The binder covers a surface of bacterial thioredoxin made up mostly of loops, around the active site that this enzyme uses to reduce disulfides. It is a 75-residue minibinder, and every mutation below is on its side of the interface. All structures and changes in binding here come from computation, not experiment.

Target sequence: MGANTVAVTDATFKDQVLESNGPVLVDFWATWCGPCRMIAPVLEEIARDHSDKLTVAKVDVDENPGVARDYKIMSIPTMMLFENGKPTKTIVGVKGKAALMRDLDSVLGTNA

Starting binder: QSLEEMLEGDPAVFAEALREIAGRKYGDAWLLANEGGSYEIHFPDRPELSRHFDTLEEARAFAKRLLREVERDEQ

Modelled complex:
Amino acid sequence: MGANTVAVTDATFKDQVLESNGPVLVDFWATWCGPCRMIAPVLEEIARDHSDKLTVAKVDVDENPGVARDYKIMSIPTMMLFENGKPTKTIVGVKGKAALMRDLDSVLGTNA
Amino acid sequence: QSLEEMLEGDPAVFAEALREIAGRKYGDAWLLANEGGSYEIHFPDRPELSRHFDTLEEARAFAKRLLREVERDEQ
Repeated sequence: MGANTVAVTDATFKDQVLESNGPVLVDFWATWCGPCRMIAPVLEEIARDHSDKLTVAKVDVDENPGVARDYKIMSIPTMMLFENGKPTKTIVGVKGKAALMRDLDSVLGTNA
Repeated sequence: QSLEEMLEGDPAVFAEALREIAGRKYGDAWLLANEGGSYEIHFPDRPELSRHFDTLEEARAFAKRLLREVERDEQ
């Protein structure tokens, strides 16, 4: 269980992602997905270190097929950045922390 | 756009075609993108058929073979 990430479901996606006050990075994952487990600790670090600028949400695609279908998620891991209720960036596959931070620079404003 | 053409597309387009093909015979299918550029095709309803590929091109070859099998069975 991730201490700094939030579980989101088909029932809560609107309130927790689309109507969030700030940007939300949504991680689409499944328990049987090995590469999903490899990126999970990286996402926890980002969530911990940047909680004032970004919310990191996790959607289990087995338990929440509605959201996965709505956003046409057909490969995992897939991370989707939402800003003002709209997806603005899609990140597919396993990435290291530095690469992921570069992808998120628009909302984190970080310098390497 | 035919399924065969979609199988040559980027990974997202490939995964869409793969799910359509698999749905005709095996049920759901997912493309797993591993670190290092390898892939797995996972069938949640038939996990014993799940298969690892060192490259996307090998995964495409598998999916093309599956498409031909499905099309033959529908004849």

## Design 1: A33V

What A33V produces is much tighter predicted binding. The starting binder has no reliable placement on the target. With valine at this position in its first strand, it settles into one: the backbone of V33 hydrogen-bonds to that of target I76, and the residue rests against target V92 and G93. Valine favors strands and offers more nonpolar surface than alanine, and both properties probably help. This becomes the running best.

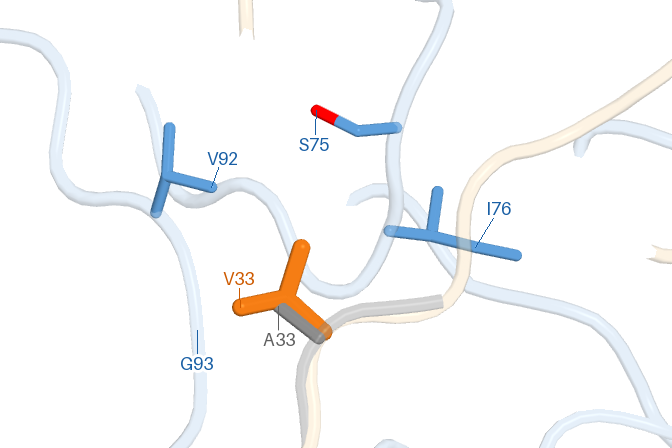
A33V, with the old side chain in gray, the new one in orange, and target S75, I76, V92 and G93 in blue. The close-ups each come from a single predicted structure, whose polar contacts are dashed; a bond that most other predictions lack is treated as absent in the text.

## Design 2: A15L

The predicted effect of A15L is strongly unfavorable for binding. A15, in the binder's second helix, lies against target M74, and with leucine there the complex can no longer be modelled with confidence. Leucine is usually a good neighbor for methionine, so the likely problem is a lack of room between helix and target.

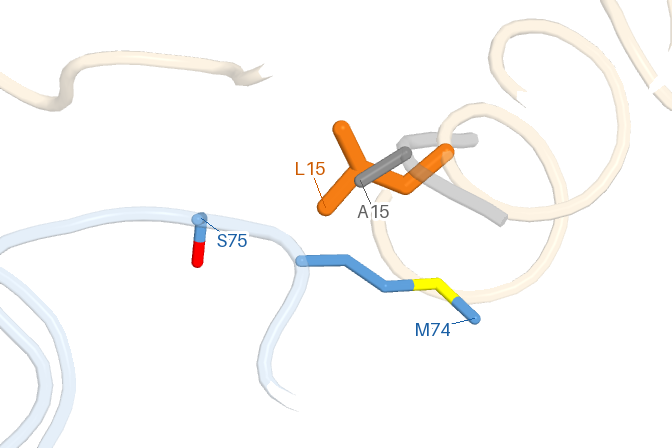
A15L beside target M74 and S75.

## Design 3: H42I

The change is H42I, and the binder's modelled hold becomes far looser. H42, in the second strand, contacts target W32, while the isoleucine variant finds no dependable binding position. A flat histidine ring may suit the tryptophan in a way that a branched aliphatic side chain cannot.

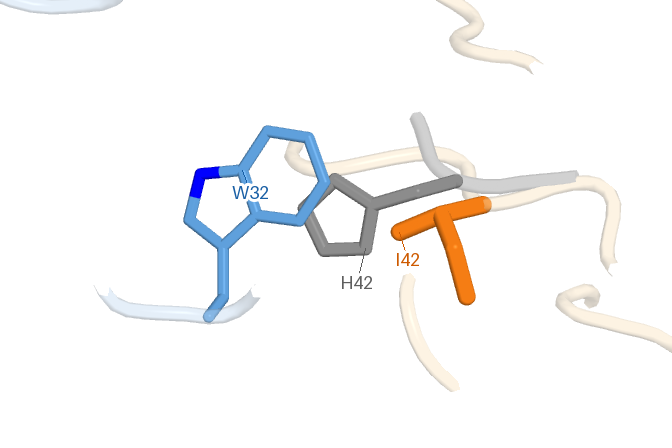
H42I next to target W32.

## Design 4: D54K

For the D54K variant, we'd expect binding on par with the running best's. Neither aspartate nor lysine makes lasting contact with the target from this binder loop, which probably explains why reversing the charge matters so little. The mutation is not kept.

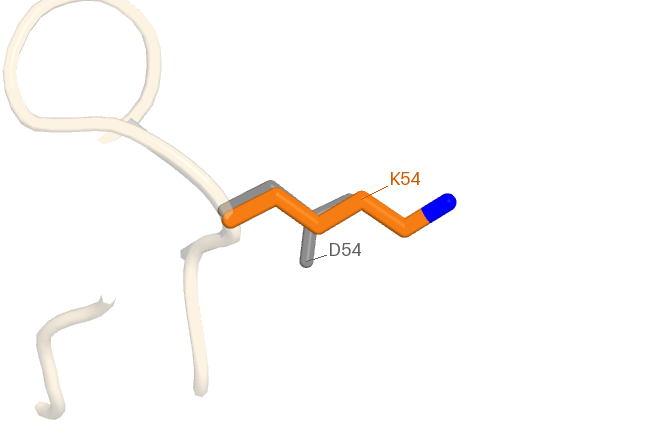
D54K, with no target residue near enough to draw.

## Design 5: L31Y, L32F, H42I

In the variant with L31Y, L32F and H42I, predicted recognition of the target is far poorer. In the running best, binder L31 forms backbone hydrogen bonds with target M74 and I76 and touches S75, while binder L32 nestles against target W32, C33 and I76. The variant has no reliable placement. The aromatic rings may crowd the strand, but H42I is damaging enough alone that they cannot be judged here.

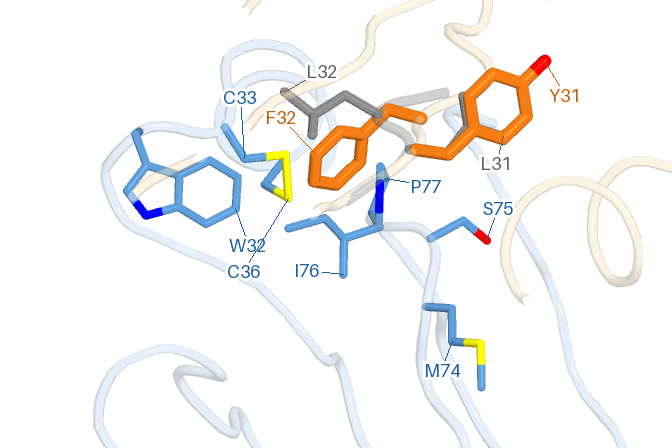
L31Y and L32F, laid onto the earlier design's pose, near target W32, C33, M74, S75 and I76.

## Design 6: L32G, E35S

Consider L32G with E35S, a pair predicted to worsen binding sharply. No trustworthy complex emerges. Glycine removes the side chain that meets target W32, C33 and I76 and makes the strand more flexible, while serine shortens the binder loop residue that lies against target V94. Losing the leucine seems the likelier cause, though the effects aren't separated.

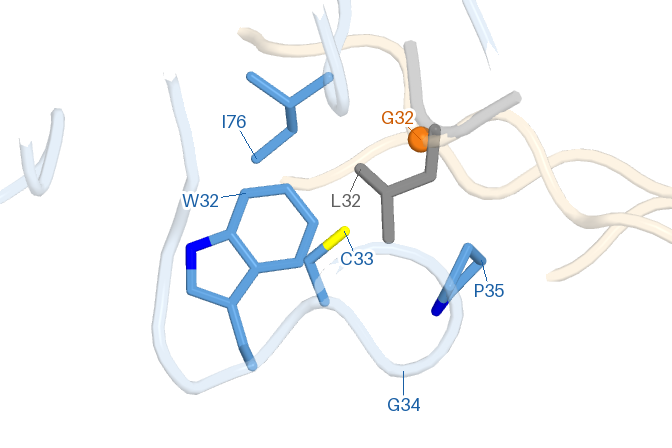
L32G among target W32, C33, G34, P35 and I76.

## Design 7: N34T

N34T produces weaker binding in the prediction. This first-strand position touches target P35 whether it holds asparagine or threonine, so the contacts don't explain the loss. Threonine's general liking for strands is evidently no guarantee of a better interface.

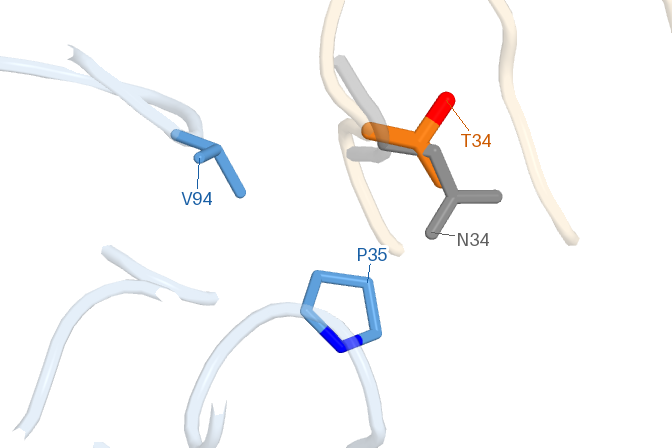
N34T near target P35 and V94.

## Design 8: W30L, E35S, H42I

Taken together, W30L, E35S and H42I have a very unfavorable computed effect on binding. Binder W30 reaches from the first strand across a broad hydrophobic patch, touching target W32, V61, I73, M74, S75 and I76. The variant cannot be placed with any certainty. Leucine probably covers less of that patch, but the contacts with target V94 (from E35) and W32 (from H42) are also at stake, and H42I alone could account for the result.

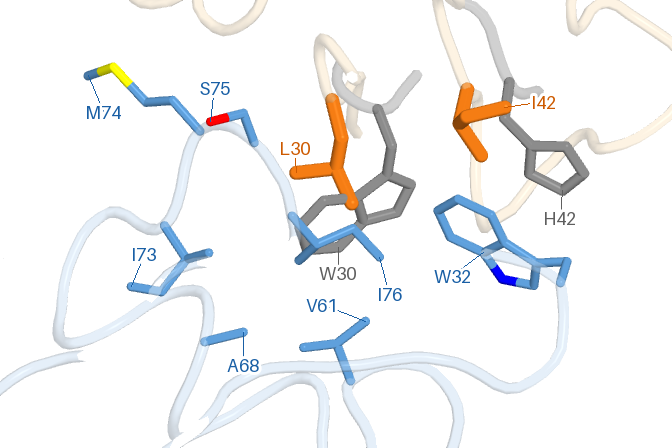
W30L and H42I, with target residues including W32, V61, I73, M74 and I76.

## Design 9: A15V, R19L

Make the changes A15V and R19L, and the predicted grip on the target is much looser. Both original residues lean on target M74 from the second helix, and R19 also hydrogen-bonds to the backbone of target I73. The variant lacks a well-defined binding mode. A leucine side chain cannot make that bond, and valine may be too bulky at position 15, as leucine seems to be. Either mutation could be responsible.

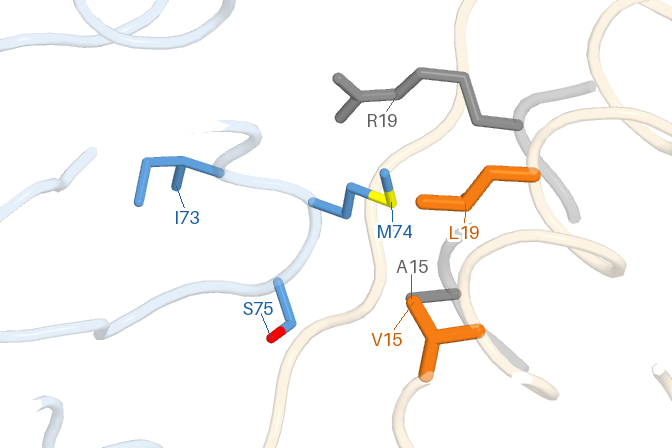
A15V and R19L beside target I73, M74 and S75.

## Design 10: R19I, E35D

With R19I and E35D, we'd expect binding to be far weaker than the running best's. Binder I19 still meets target M74, and binder D35 still meets target V94, but the hydrogen bond to the backbone of target I73 is gone. That loss is a plausible contributor, although pulling the carboxylate closer to the binder's backbone at position 35 may also cost something.

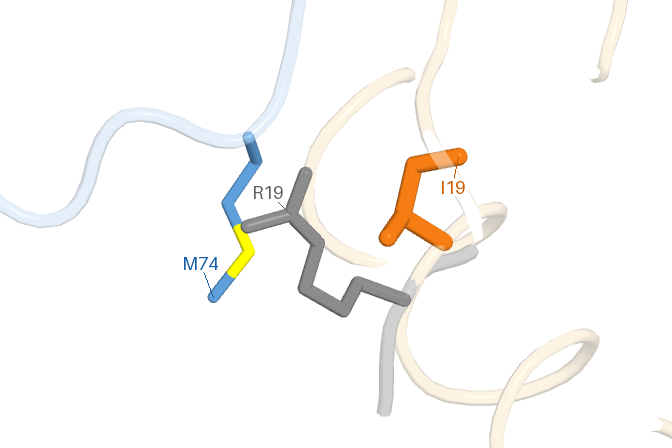
R19I at target M74, with the old binder laid onto the new pose.

## Design 11: L31M, E35Y

In the variant carrying L31M and E35Y, modelled recognition is poorer. Binder M31 keeps the backbone bonds to target M74 and I76 and the contact with S75. Binder Y35 still touches target V94, and adds a contact with target M38 and a hydrogen bond to the backbone of target G96. The contacts offer no explanation here, which is a useful reminder that gaining interactions need not improve a design.

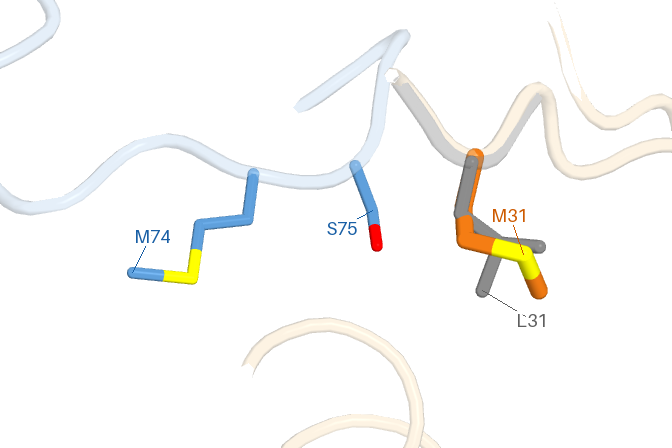
L31M alongside target M74 and S75.

## Design 12: V33A, T55S

Consider V33A plus T55S, which is expected to weaken binding greatly. Binder A33 retains the backbone bond to target I76 but no longer reaches target V92 and G93. Binder position 55, in a loop, has no persistent target contact before or after. Read alongside design 1, this suggests that valine's side-chain packing matters even when the backbone bond is present.

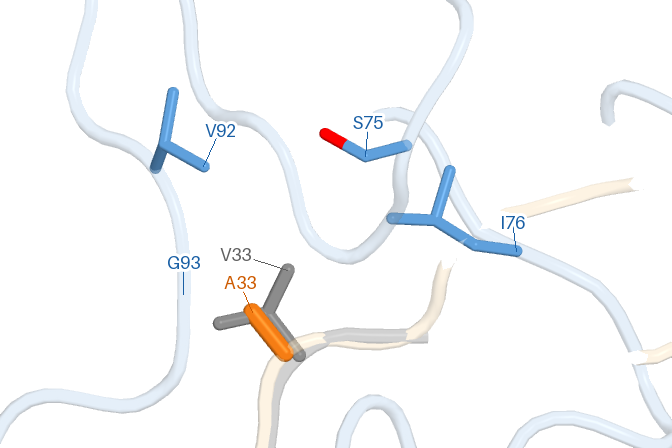
V33A near target S75, I76, V92 and G93.

## Design 13: A12V, P44K, H52Y

What A12V, P44K and H52Y produce together is tighter predicted binding. In a binder loop, P44 only grazes target W32, whereas K44 forms a salt bridge with target D62. V12, in the second helix, gains a faint contact with target V92, and position 52, in the third strand, stays out of steady contact. The salt bridge is an appealing explanation, but no design isolates it. All three mutations join A33V in the running best.

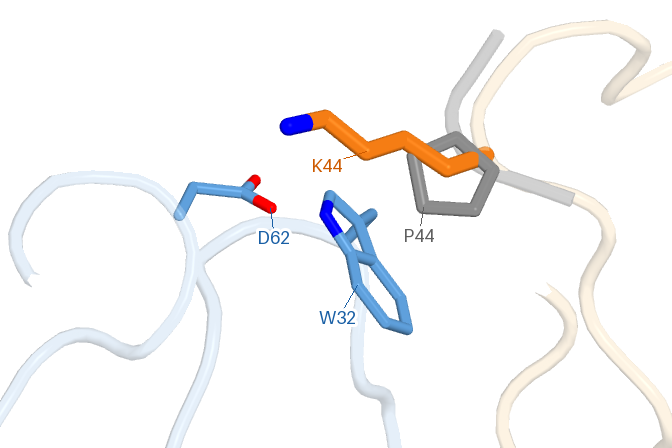
P44K with target W32 and D62.

## Design 14: L31I, L32V

For L31I with L32V, the computed effect on binding is strongly unfavorable. Binder I31 keeps its backbone bond to target I76 but loses the one to M74. Binder V32 still touches target W32, C33 and P35 but falls short of I76. Elsewhere, binder A15 loses target M74 and binder W30 picks up target S75. These conservative-looking mutations both put a branch next to the backbone, which may shift how the strand sits.

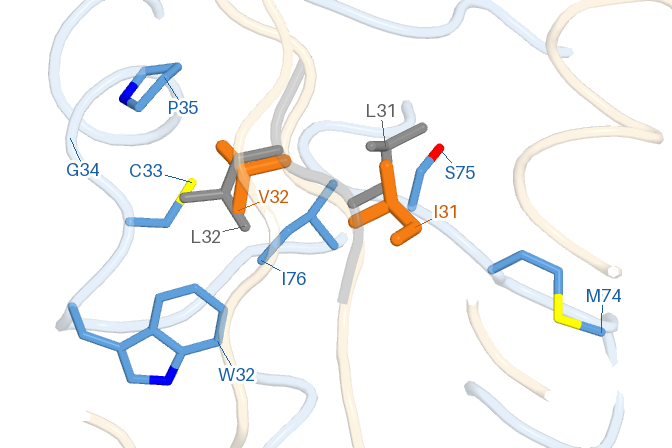
L31I and L32V, with target residues including W32, C33, P35, M74 and I76.

## Design 15: R19D, V33F

The changes are R19D and V33F, and the predicted hold is far looser. In the running best, R19 lies against target M74, while V33 makes backbone bonds with target I76 and V94 and fits against V92 and G93. The variant has no convincing docked arrangement. Phenylalanine may be too large so near the target's backbone, and aspartate is a short, charged partner for methionine, but their shares of the loss are unknown.

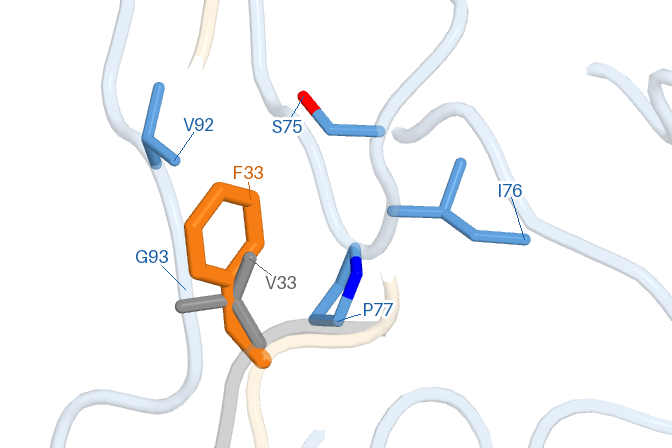
V33F among target S75, I76, P77, V92 and G93.

## Design 16: E16L, A29L, K44I

For the variant with E16L, A29L and K44I, we'd expect much weaker binding than the running best's. Beforehand, E16 in the second helix contacts target M74, A29 in the first strand just brushes it, and K44 pairs with target D62. Afterward, the binder's position is unresolved. Isoleucine cannot form the salt bridge, and the leucines may crowd the methionine, so there are several possible causes.

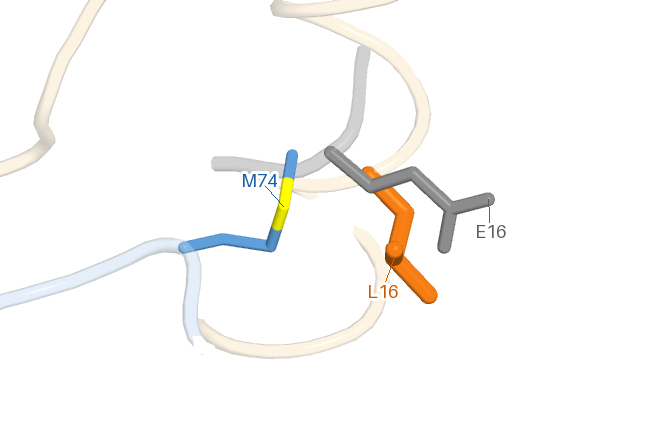
E16L next to target M74.

## Design 17: S50N, D73A

In the variant with S50N and D73A, recognition of the target is predicted to be better. Binder position 50 is in a loop and position 73 is in the third helix, and neither engages the target consistently before or after. The contacts don't explain the gain, though an indirect effect on the binder's fold is possible. Both mutations are carried into the running best.

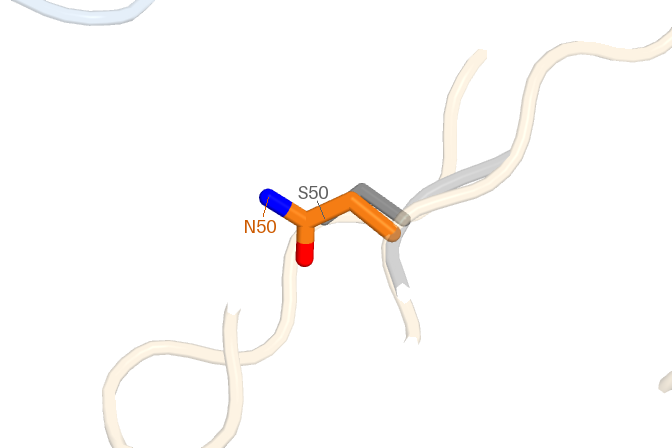
S50N, with no target residue close enough to show.

## Design 18: L31F, L32V

Consider L31F with L32V, which makes modelled binding much worse. Binder F31 preserves the backbone bonds to target M74 and I76 and the contact with S75. Binder V32 keeps target W32 and P35 but loses C33 and I76, and binder V33 loses target V92. As in design 14, valine seems too short to replace leucine at position 32, although in both designs position 31 changes too.

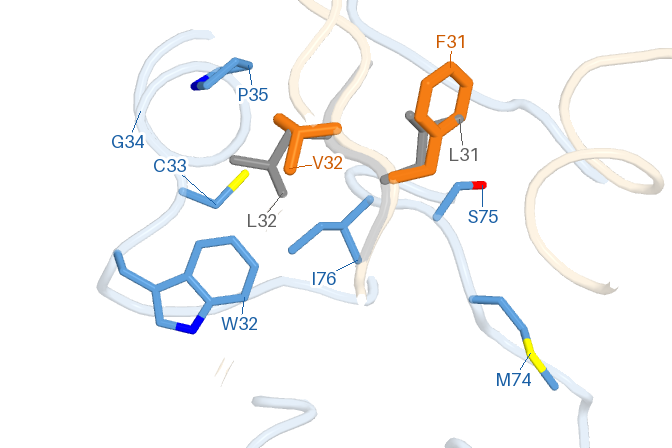
L31F and L32V, with target residues including W32, C33, P35, M74 and I76.

## What this target wants

The best design overall is design 17, which carries A12V, A33V, P44K, S50N, H52Y and D73A. It has a confidently modelled interface and is predicted to bind far better than the starting binder.

Final binder: QSLEEMLEGDPVVFAEALREIAGRKYGDAWLLVNEGGSYEIHFKDRPELNRYFDTLEEARAFAKRLLREVERAEQ

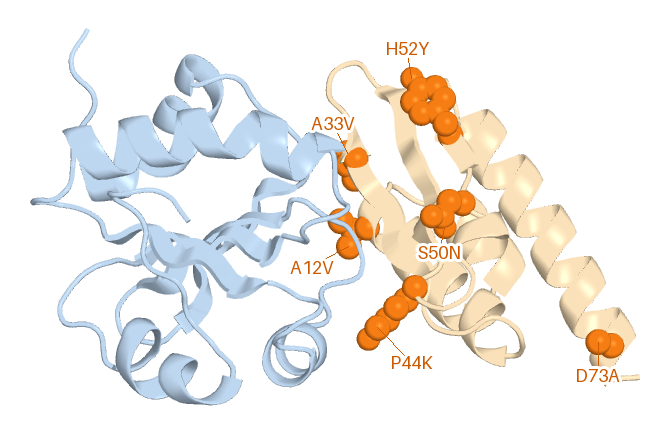
The whole final complex, with the target in pale blue, the binder in pale orange, and side chains that differ from the start as orange spheres.

The predictions favor a binder strand that pairs with the backbone of target M74 and I76, here through binder L31 and V33, with closely fitted hydrophobic side chains along it. The clearest case is binder position 33, where valine reaches target V92 and G93 and alanine does not. Binder W30 spreads its large ring over target W32, V61, I73, M74 and I76, and binder L32 spans from target W32, C33 and P35 to I76. Keeping W30, L31 and L32 looks safest, although they are only ever mutated in combinations.

Around that strand, the models prefer a small residue at binder position 15, which meets target M74 along with the longer E16 and R19. They also prefer histidine to isoleucine at position 42, against target W32, and asparagine to threonine at position 34, against target P35. Binder E35 covers target V94, and no design that replaces it comes out ahead. Lysine at binder position 44 belongs to a favorable combination, but its salt bridge is not among the final design's contacts, so it is a less certain feature.

The things to avoid, going by these predictions, are extra bulk at binder position 15, isoleucine at 42, threonine at 34 and alanine at 33. With less certainty, since the evidence comes from combined mutations, the same goes for shortening L32, replacing R19 or putting a large ring at position 33.